The target was a bacterial ACT domain-containing protein.

Target sequence: MAIRTALTLRLENTLGALDRVCQALARENANIIGMSLEGTGVLLLVADNPVHVAGLLRNRDYIVEEREVLYVTVSNGPGGVSAAARLLSQAGVNIEYAFATAGSEQEMAALVVVVEDAQRAAAAAGM

Starting antibody Fv, with VH and VL each numbered sequentially: VH: EVQLVQSGAEVKKPGASVKVSCEASGYKLTQSYINWVRQATGQGPEWMGWMGLKGRSKGYAQKFQGRVTLTGDTSISTAYMELSSLRSEDTAVYYCARENGAFPPGRGFILDLWGRGTLVTVSS VL: DIVMTQSPSILSASVGDRVTITCRASQTIFSNLAWYQQKPAEAPKLLIYKARYRESGVPSRFSGSGSGTEFTLTISSLQPDDFGIYYCQQQNLASMNFGQGTKVEIK

All structures and binding effects described here came from computation rather than measurement.

The first variant combined VH S57R/G101K/P104Y, in CDR-H2 and CDR-H3, with VL L93V in CDR-L3. The starting design had no reliable binding pose, so the old residues had no assignable contacts. In this variant, the binder's predicted hold on the target was stronger, and it became the template. VH Arg57 formed a salt bridge with target Glu12 and hydrogen bonds to Tyr62 and the Arg60 backbone, despite lying near the like-charged Arg20. VH Tyr104 rested against target Arg67, Glu96 and Val114 and hydrogen-bonded to Glu96. VH Lys101 and VL Val93 only grazed the target. The two better-connected side chains plausibly anchored the pose, though no mutation was tested alone.

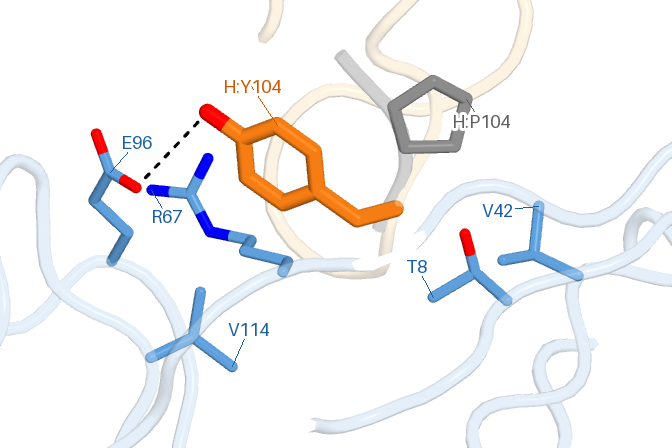
VH P104Y near target Arg67, Glu96 and Val114, with the old side chain in gray, the new one in orange and target residues in blue. Here and below, any dashes link polar atoms that lie close in one sampled model; the discussion ignores those that don't recur across predictions.

Next came VH Y33F/F103K. Tyr33, in CDR-H1, lay against target Arg10 and Ile63 and hydrogen-bonded to the Ile63 backbone. Phe103, in CDR-H3, covered target Thr8 and Leu9, with a backbone hydrogen bond to Thr8. By prediction, the pair was a large loss for binding and was dropped. No reliable pose remained. Removing a bonded hydroxyl and putting a charge in place of a packed ring could each have been responsible.

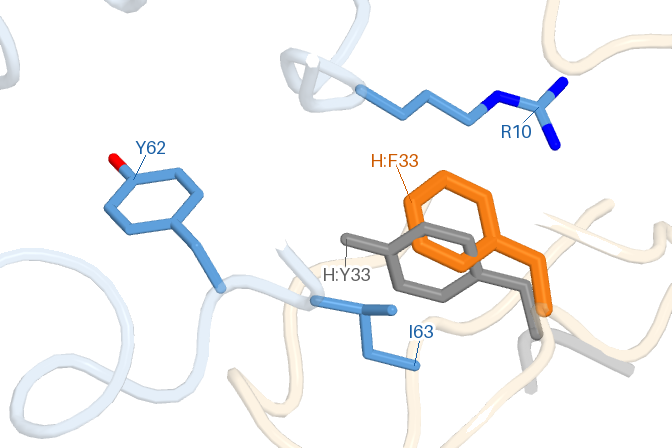
VH Y33F near target Arg10, Tyr62 and Ile63, with the variant overlaid on the template's pose.

VH Y104R/P105G/F109A was combined with VL K50G. In CDR-H3, Tyr104 contacted target Arg67, Glu96 and Val114, Pro105 sat on Glu38, Val42, Leu44 and Tyr97, and Phe109 on Arg10, Thr40 and Val42. VL Lys50, in CDR-L2, brushed target Glu38. Predicted binding went far down against the template, which was kept. The variant could not be placed with confidence. It probably lost too much packing surface, and glycine in place of proline may also have loosened the loop.

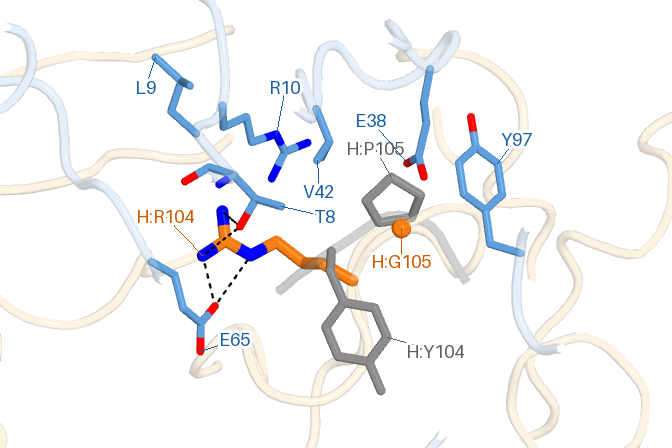
VH Y104R/P105G near target Thr8, Arg10, Val42 and Tyr97.

Another variant joined VH R57H/P105M/F109L to VL S95P. VH Arg57 linked target Glu12, Arg60 and Tyr62, while VH Pro105 and Phe109 both leaned on target Val42 and its surroundings. VL Ser95 had no lasting contact. Once these mutations were introduced, the modelled interaction weakened, and the template stood. VH His57 kept the bond to the target's Arg60 backbone but not those to Glu12 and Tyr62. VH Met105 retained proline's partners, whereas VH Leu109 scarcely reached target Arg10 and Thr40, and VH Phe103 lost Thr8 and Leu9. Thinner packing and fewer polar bonds were the likely costs.

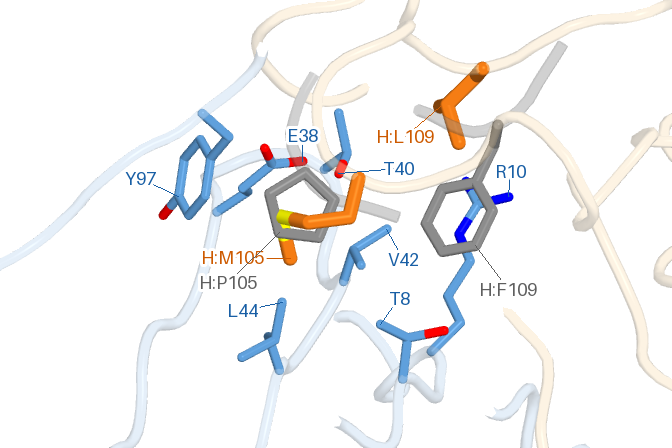
VH P105M/F109L near target Arg10, Thr40, Val42, Leu44 and Tyr97.

VH K54R changed a CDR-H2 lysine that formed a salt bridge with Asp61 in a target loop. The binder's predicted hold was neither appreciably tighter nor looser, and the lysine was retained. VH Arg54 made the same salt bridge, although VH Trp50 slipped off target Glu12. Either positive side chain apparently suited this aspartate.

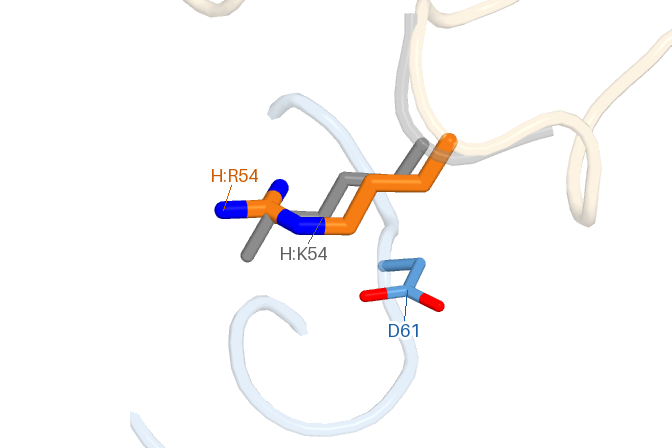
VH K54R beside target Asp61.

VH R57K replaced the arginine that paired with target Glu12 and hydrogen-bonded to Tyr62 and the Arg60 backbone. With it, predicted binding came out weaker than for the template, so it was not kept. VH Lys57 lay against target Glu12, Asp61 and Tyr62 without any of those bonds, and VH Lys54 lost its salt bridge to Asp61. Charge alone seemed insufficient here, probably because arginine's broad guanidinium group can bond in several directions at once.

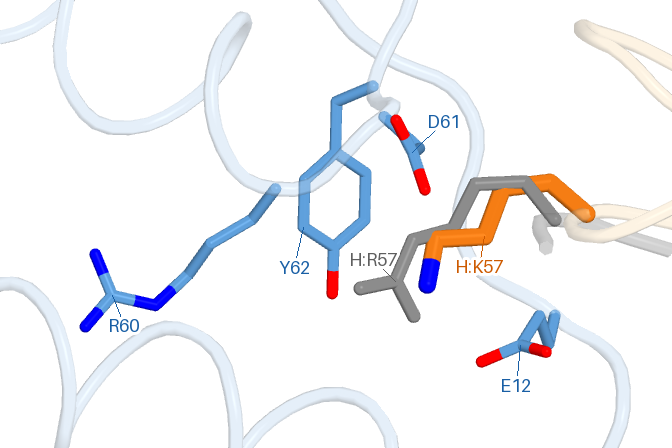
VH R57K among target Glu12, Arg60, Asp61 and Tyr62.

VL K50I/Y53L altered two CDR-L2 residues that only skimmed the target, at Glu38 and Asn94 respectively. In this variant, the binder's computed hold was weaker, and the template was unchanged. Neither new side chain made a lasting contact. The loss of such faint contacts did not readily explain the result.

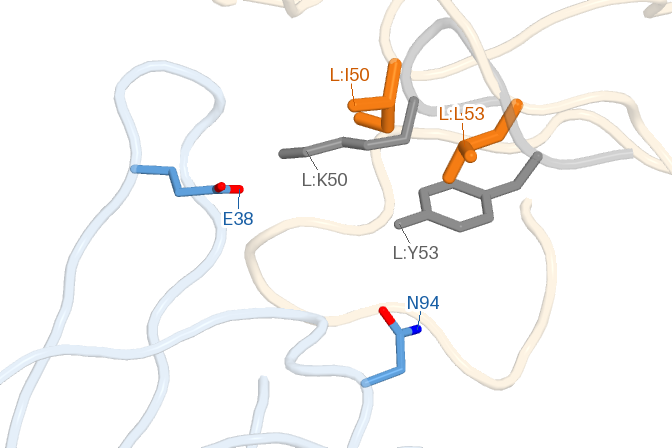
VL K50I/Y53L near target Glu38 and Asn94.

VH R57K/F109Y changed the arginine bonded to target Glu12, Arg60 and Tyr62, and the phenylalanine resting on target Arg10, Thr40 and Val42. The prediction made this a loss for binding, and it was set aside. VH Tyr109 preserved the ring's packing and added hydrogen bonds to target Arg10 and the Thr40 backbone. VH Lys57 again lacked arginine's bonds. Since R57K had lost on its own, it was the likely cause, and any benefit from the tyrosine did not make up for it.

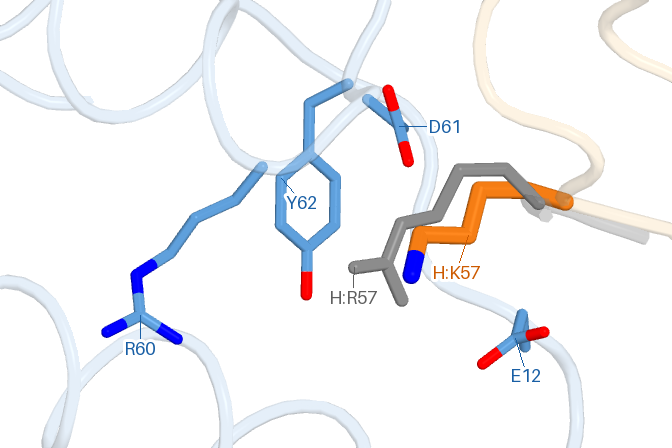
VH R57K near target Glu12, Arg60, Asp61 and Tyr62.

VH G106L added a side chain in CDR-H3 where glycine made only glancing contact with target Glu38, Glu96 and Tyr97. Predicted binding went up, and this variant became the template. VH Leu106 settled against target Glu96, Val114, Val115 and Glu116. VH Lys101 gained packing on target Ile63 and Glu65, while VH Phe103 let go of Thr8. The leucine probably helped by burying nonpolar surface around the two valines, which glycine could not do.

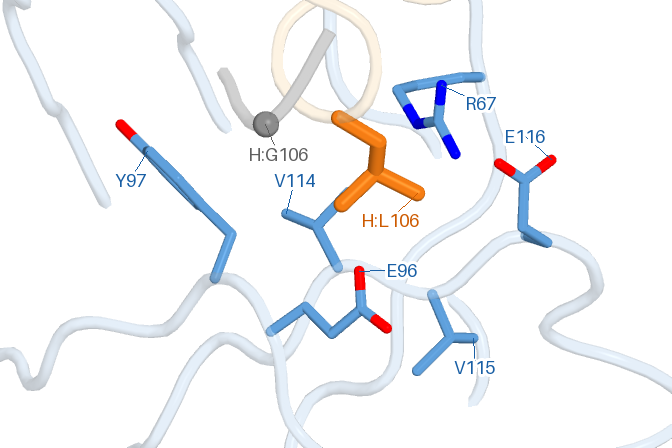
VH G106L near target Glu96, Val114, Val115 and Glu116.

VH Y33W was paired with VL M96W. VH Tyr33 lay on target Arg10 and Ile63 and now hydrogen-bonded to the backbone of both, while VL Met96, in CDR-L3, touched target Thr40. With the tryptophans introduced, the modelled interaction weakened sharply, and neither was kept. No dependable pose emerged. The larger rings may have crowded the interface, and as with Y33F the tyrosine hydroxyl was gone, but neither substitution at VH position 33 was tested alone.

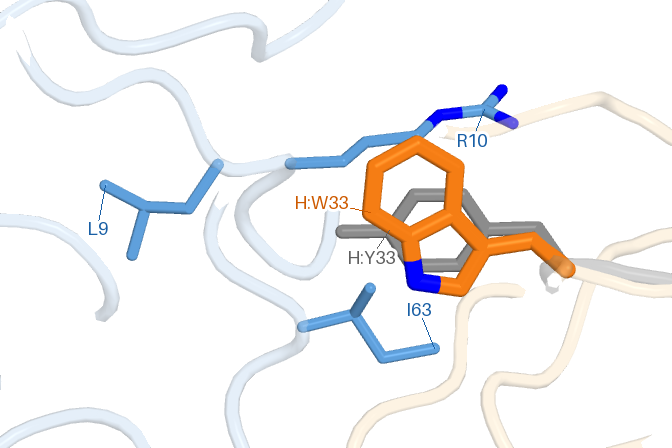
VH Y33W near target Leu9, Arg10 and Ile63, with the variant overlaid on the template's pose.

VH L53I/R107H changed a CDR-H2 leucine lying on target Asp61 and Ile63 and a CDR-H3 arginine that formed a salt bridge with target Glu116. The predicted effect was a tighter hold, and both mutations entered the template. VH Ile53 had no lasting contact and VH His107 only brushed target Arg67, so their own contacts did not explain the gain. VH Phe103, however, picked up target Ala6, Thr8 and Arg67. The pair may have let CDR-H3 reseat with that ring better enclosed.

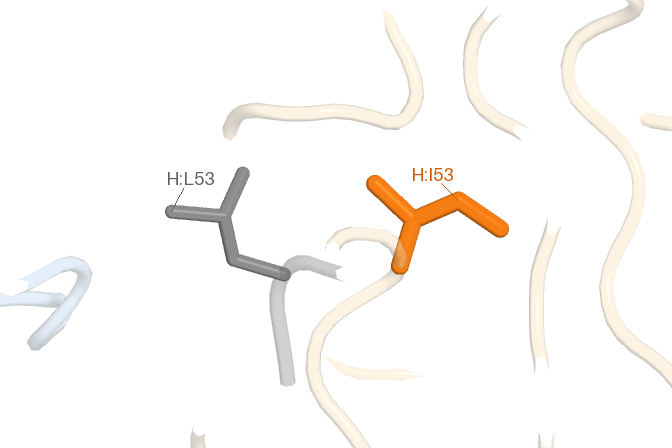
VH L53I, with the previous binder overlaid on the new pose and no target residue close enough to be drawn.

VH F103H replaced the ring nestled among the target's strand residues Ala6, Thr8, Glu65, Glu66, Arg67 and Val114. With this mutation, predicted binding came out far weaker than for the template, and phenylalanine stayed. VH His103 made only slight contact with target Arg67, and a new hydrogen bond from VH His107 to target Glu116 did not compensate. Despite its charged residues, this site appeared to need a large nonpolar ring, which can lie along the aliphatic parts of their side chains.

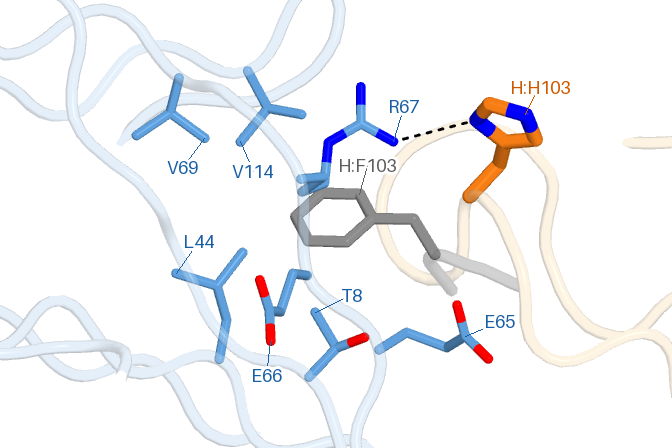
VH F103H near target Thr8, Glu65, Glu66, Arg67 and Val114.

VH R56N/R57G removed two CDR-H2 arginines. Arg56 formed a salt bridge with target Asp61, and Arg57 bonded to target Glu12, Arg60 and Tyr62. In this variant, the binder's predicted hold was essentially unchanged, and the template was kept. VH Gly57 hardly reached target Glu12, but VH Asn56 took over the hydrogen bond to the Arg60 backbone and the packing on Tyr62. That takeover, perhaps with relief of repulsion from target Arg20, may have offset the lost salt bridges. Arginine at VH position 57 was thus dispensable in this setting.

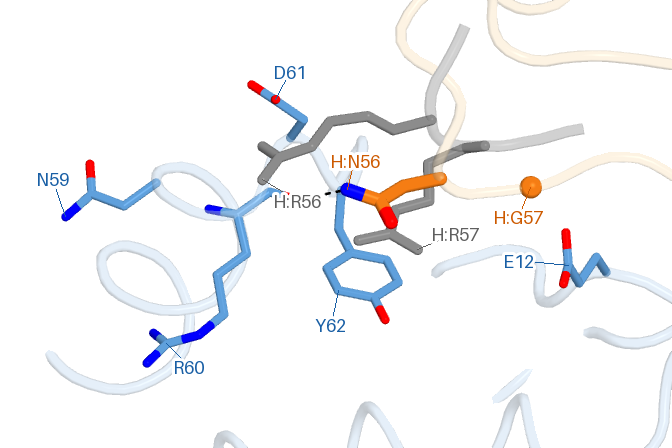
VH R56N/R57G near target Glu12, Arg60, Asp61 and Tyr62.

VH S32H/Y104L/L106Y was combined with VL Y53F. VH Ser32, in CDR-H1, grazed target Ile63. VH Tyr104 by now lay on target Leu9, Arg10 and Val42, and VH Leu106 on Arg67, Glu96 and Val114 to Glu116. VL Tyr53 hydrogen-bonded to target Glu96. The set was computed to be a large loss for binding and was discarded. VH His32 still grazed target Ile63, but VH Leu104 touched only Arg67, VH Tyr106 only Glu96, and VL Phe53 nothing consistently. VH Phe103 also lost target Ala6, Arg67 and Val114, suggesting that the changes together unseated CDR-H3.

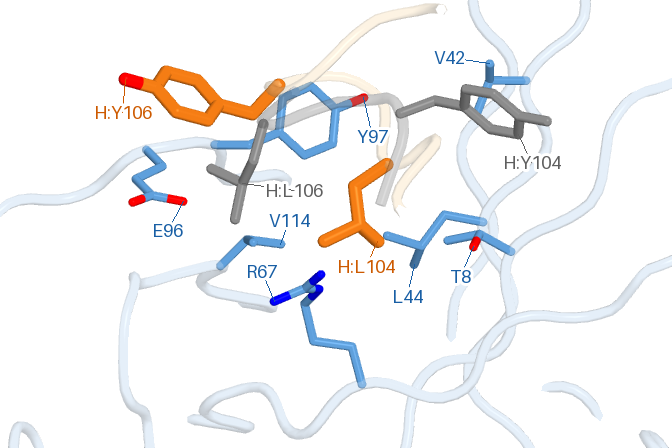
VH Y104L/L106Y near target Val42, Arg67, Glu96 and Val114, with the template overlaid on the variant's pose.

VH F103L/L106M was joined to VL R52N/Y53I. VH Phe103 and Leu106 shared the surface around target Arg67 and Val114, while VL Arg52 and Tyr53 held target Glu96 by a salt bridge and a hydrogen bond. Predicted binding went far down, and the template remained. VH Met106 touched only target Tyr97, and the other new residues made no lasting contact. Lost CDR-H3 packing and lost bonds to target Glu96 probably both mattered, though their shares could not be separated.

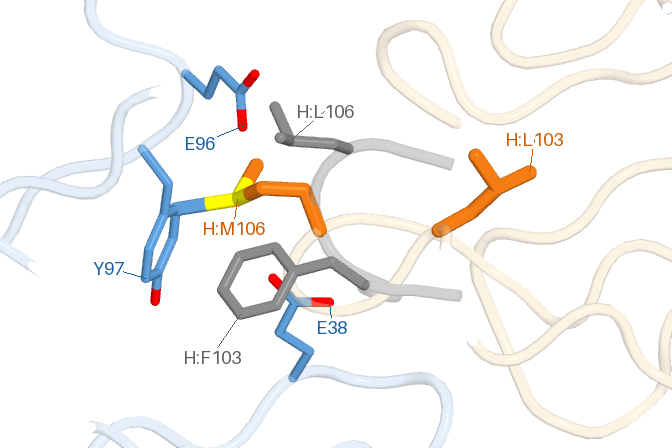
VH F103L/L106M near target Glu38, Glu96 and Tyr97, with the template overlaid on the variant's pose.

The best design overall carried VH L53I/S57R/G101K/P104Y/G106L/R107H and VL L93V. It was predicted to bind far better than the starting design, with moderate confidence in its interface.

Final sequence: VH: EVQLVQSGAEVKKPGASVKVSCEASGYKLTQSYINWVRQATGQGPEWMGWMGIKGRRKGYAQKFQGRVTLTGDTSISTAYMELSSLRSEDTAVYYCARENKAFYPLHGFILDLWGRGTLVTVSS VL: DIVMTQSPSILSASVGDRVTITCRASQTIFSNLAWYQQKPAEAPKLLIYKARYRESGVPSRFSGSGSGTEFTLTISSLQPDDFGIYYCQQQNVASMNFGQGTKVEIK

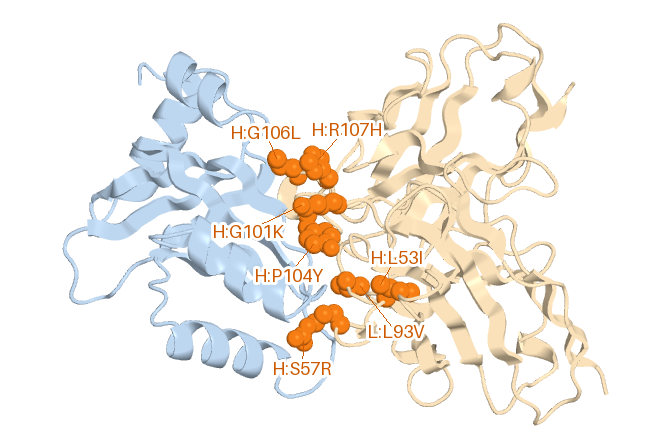
The whole final complex, with the target in pale blue, the binder in pale orange and side chains that differ from the start as orange spheres.

The predictions favored a binder whose CDR-H3 packs closely across the target's strands. The clearest preferences were phenylalanine at VH 103, between target Thr8, Arg67 and Val114, and leucine at VH 106, against Val114 and Val115. VH Tyr104, Pro105 and Phe109 extended this surface over target Arg10, Val42 and Tyr97, though their evidence came only from combined mutations.

Around that core, the favored design used polar partners: VH Tyr33 for the target's Ile63 backbone, VH Glu99 (never varied) for Arg10, and VL Arg52 and Tyr53 for Glu96. Target Asp61 accepted lysine or arginine at VH 54. The target's Glu12, Arg60 and Tyr62 region was served about equally by VH Arg56 with Arg57 or by VH Asn56 with Gly57.

The predictions argued against histidine at VH 103 and lysine at VH 57. Less directly, they disfavored other replacements of VH Phe103, smaller side chains at VH 109, and removal of the tyrosines at VH 33, VH 104 and VL 53.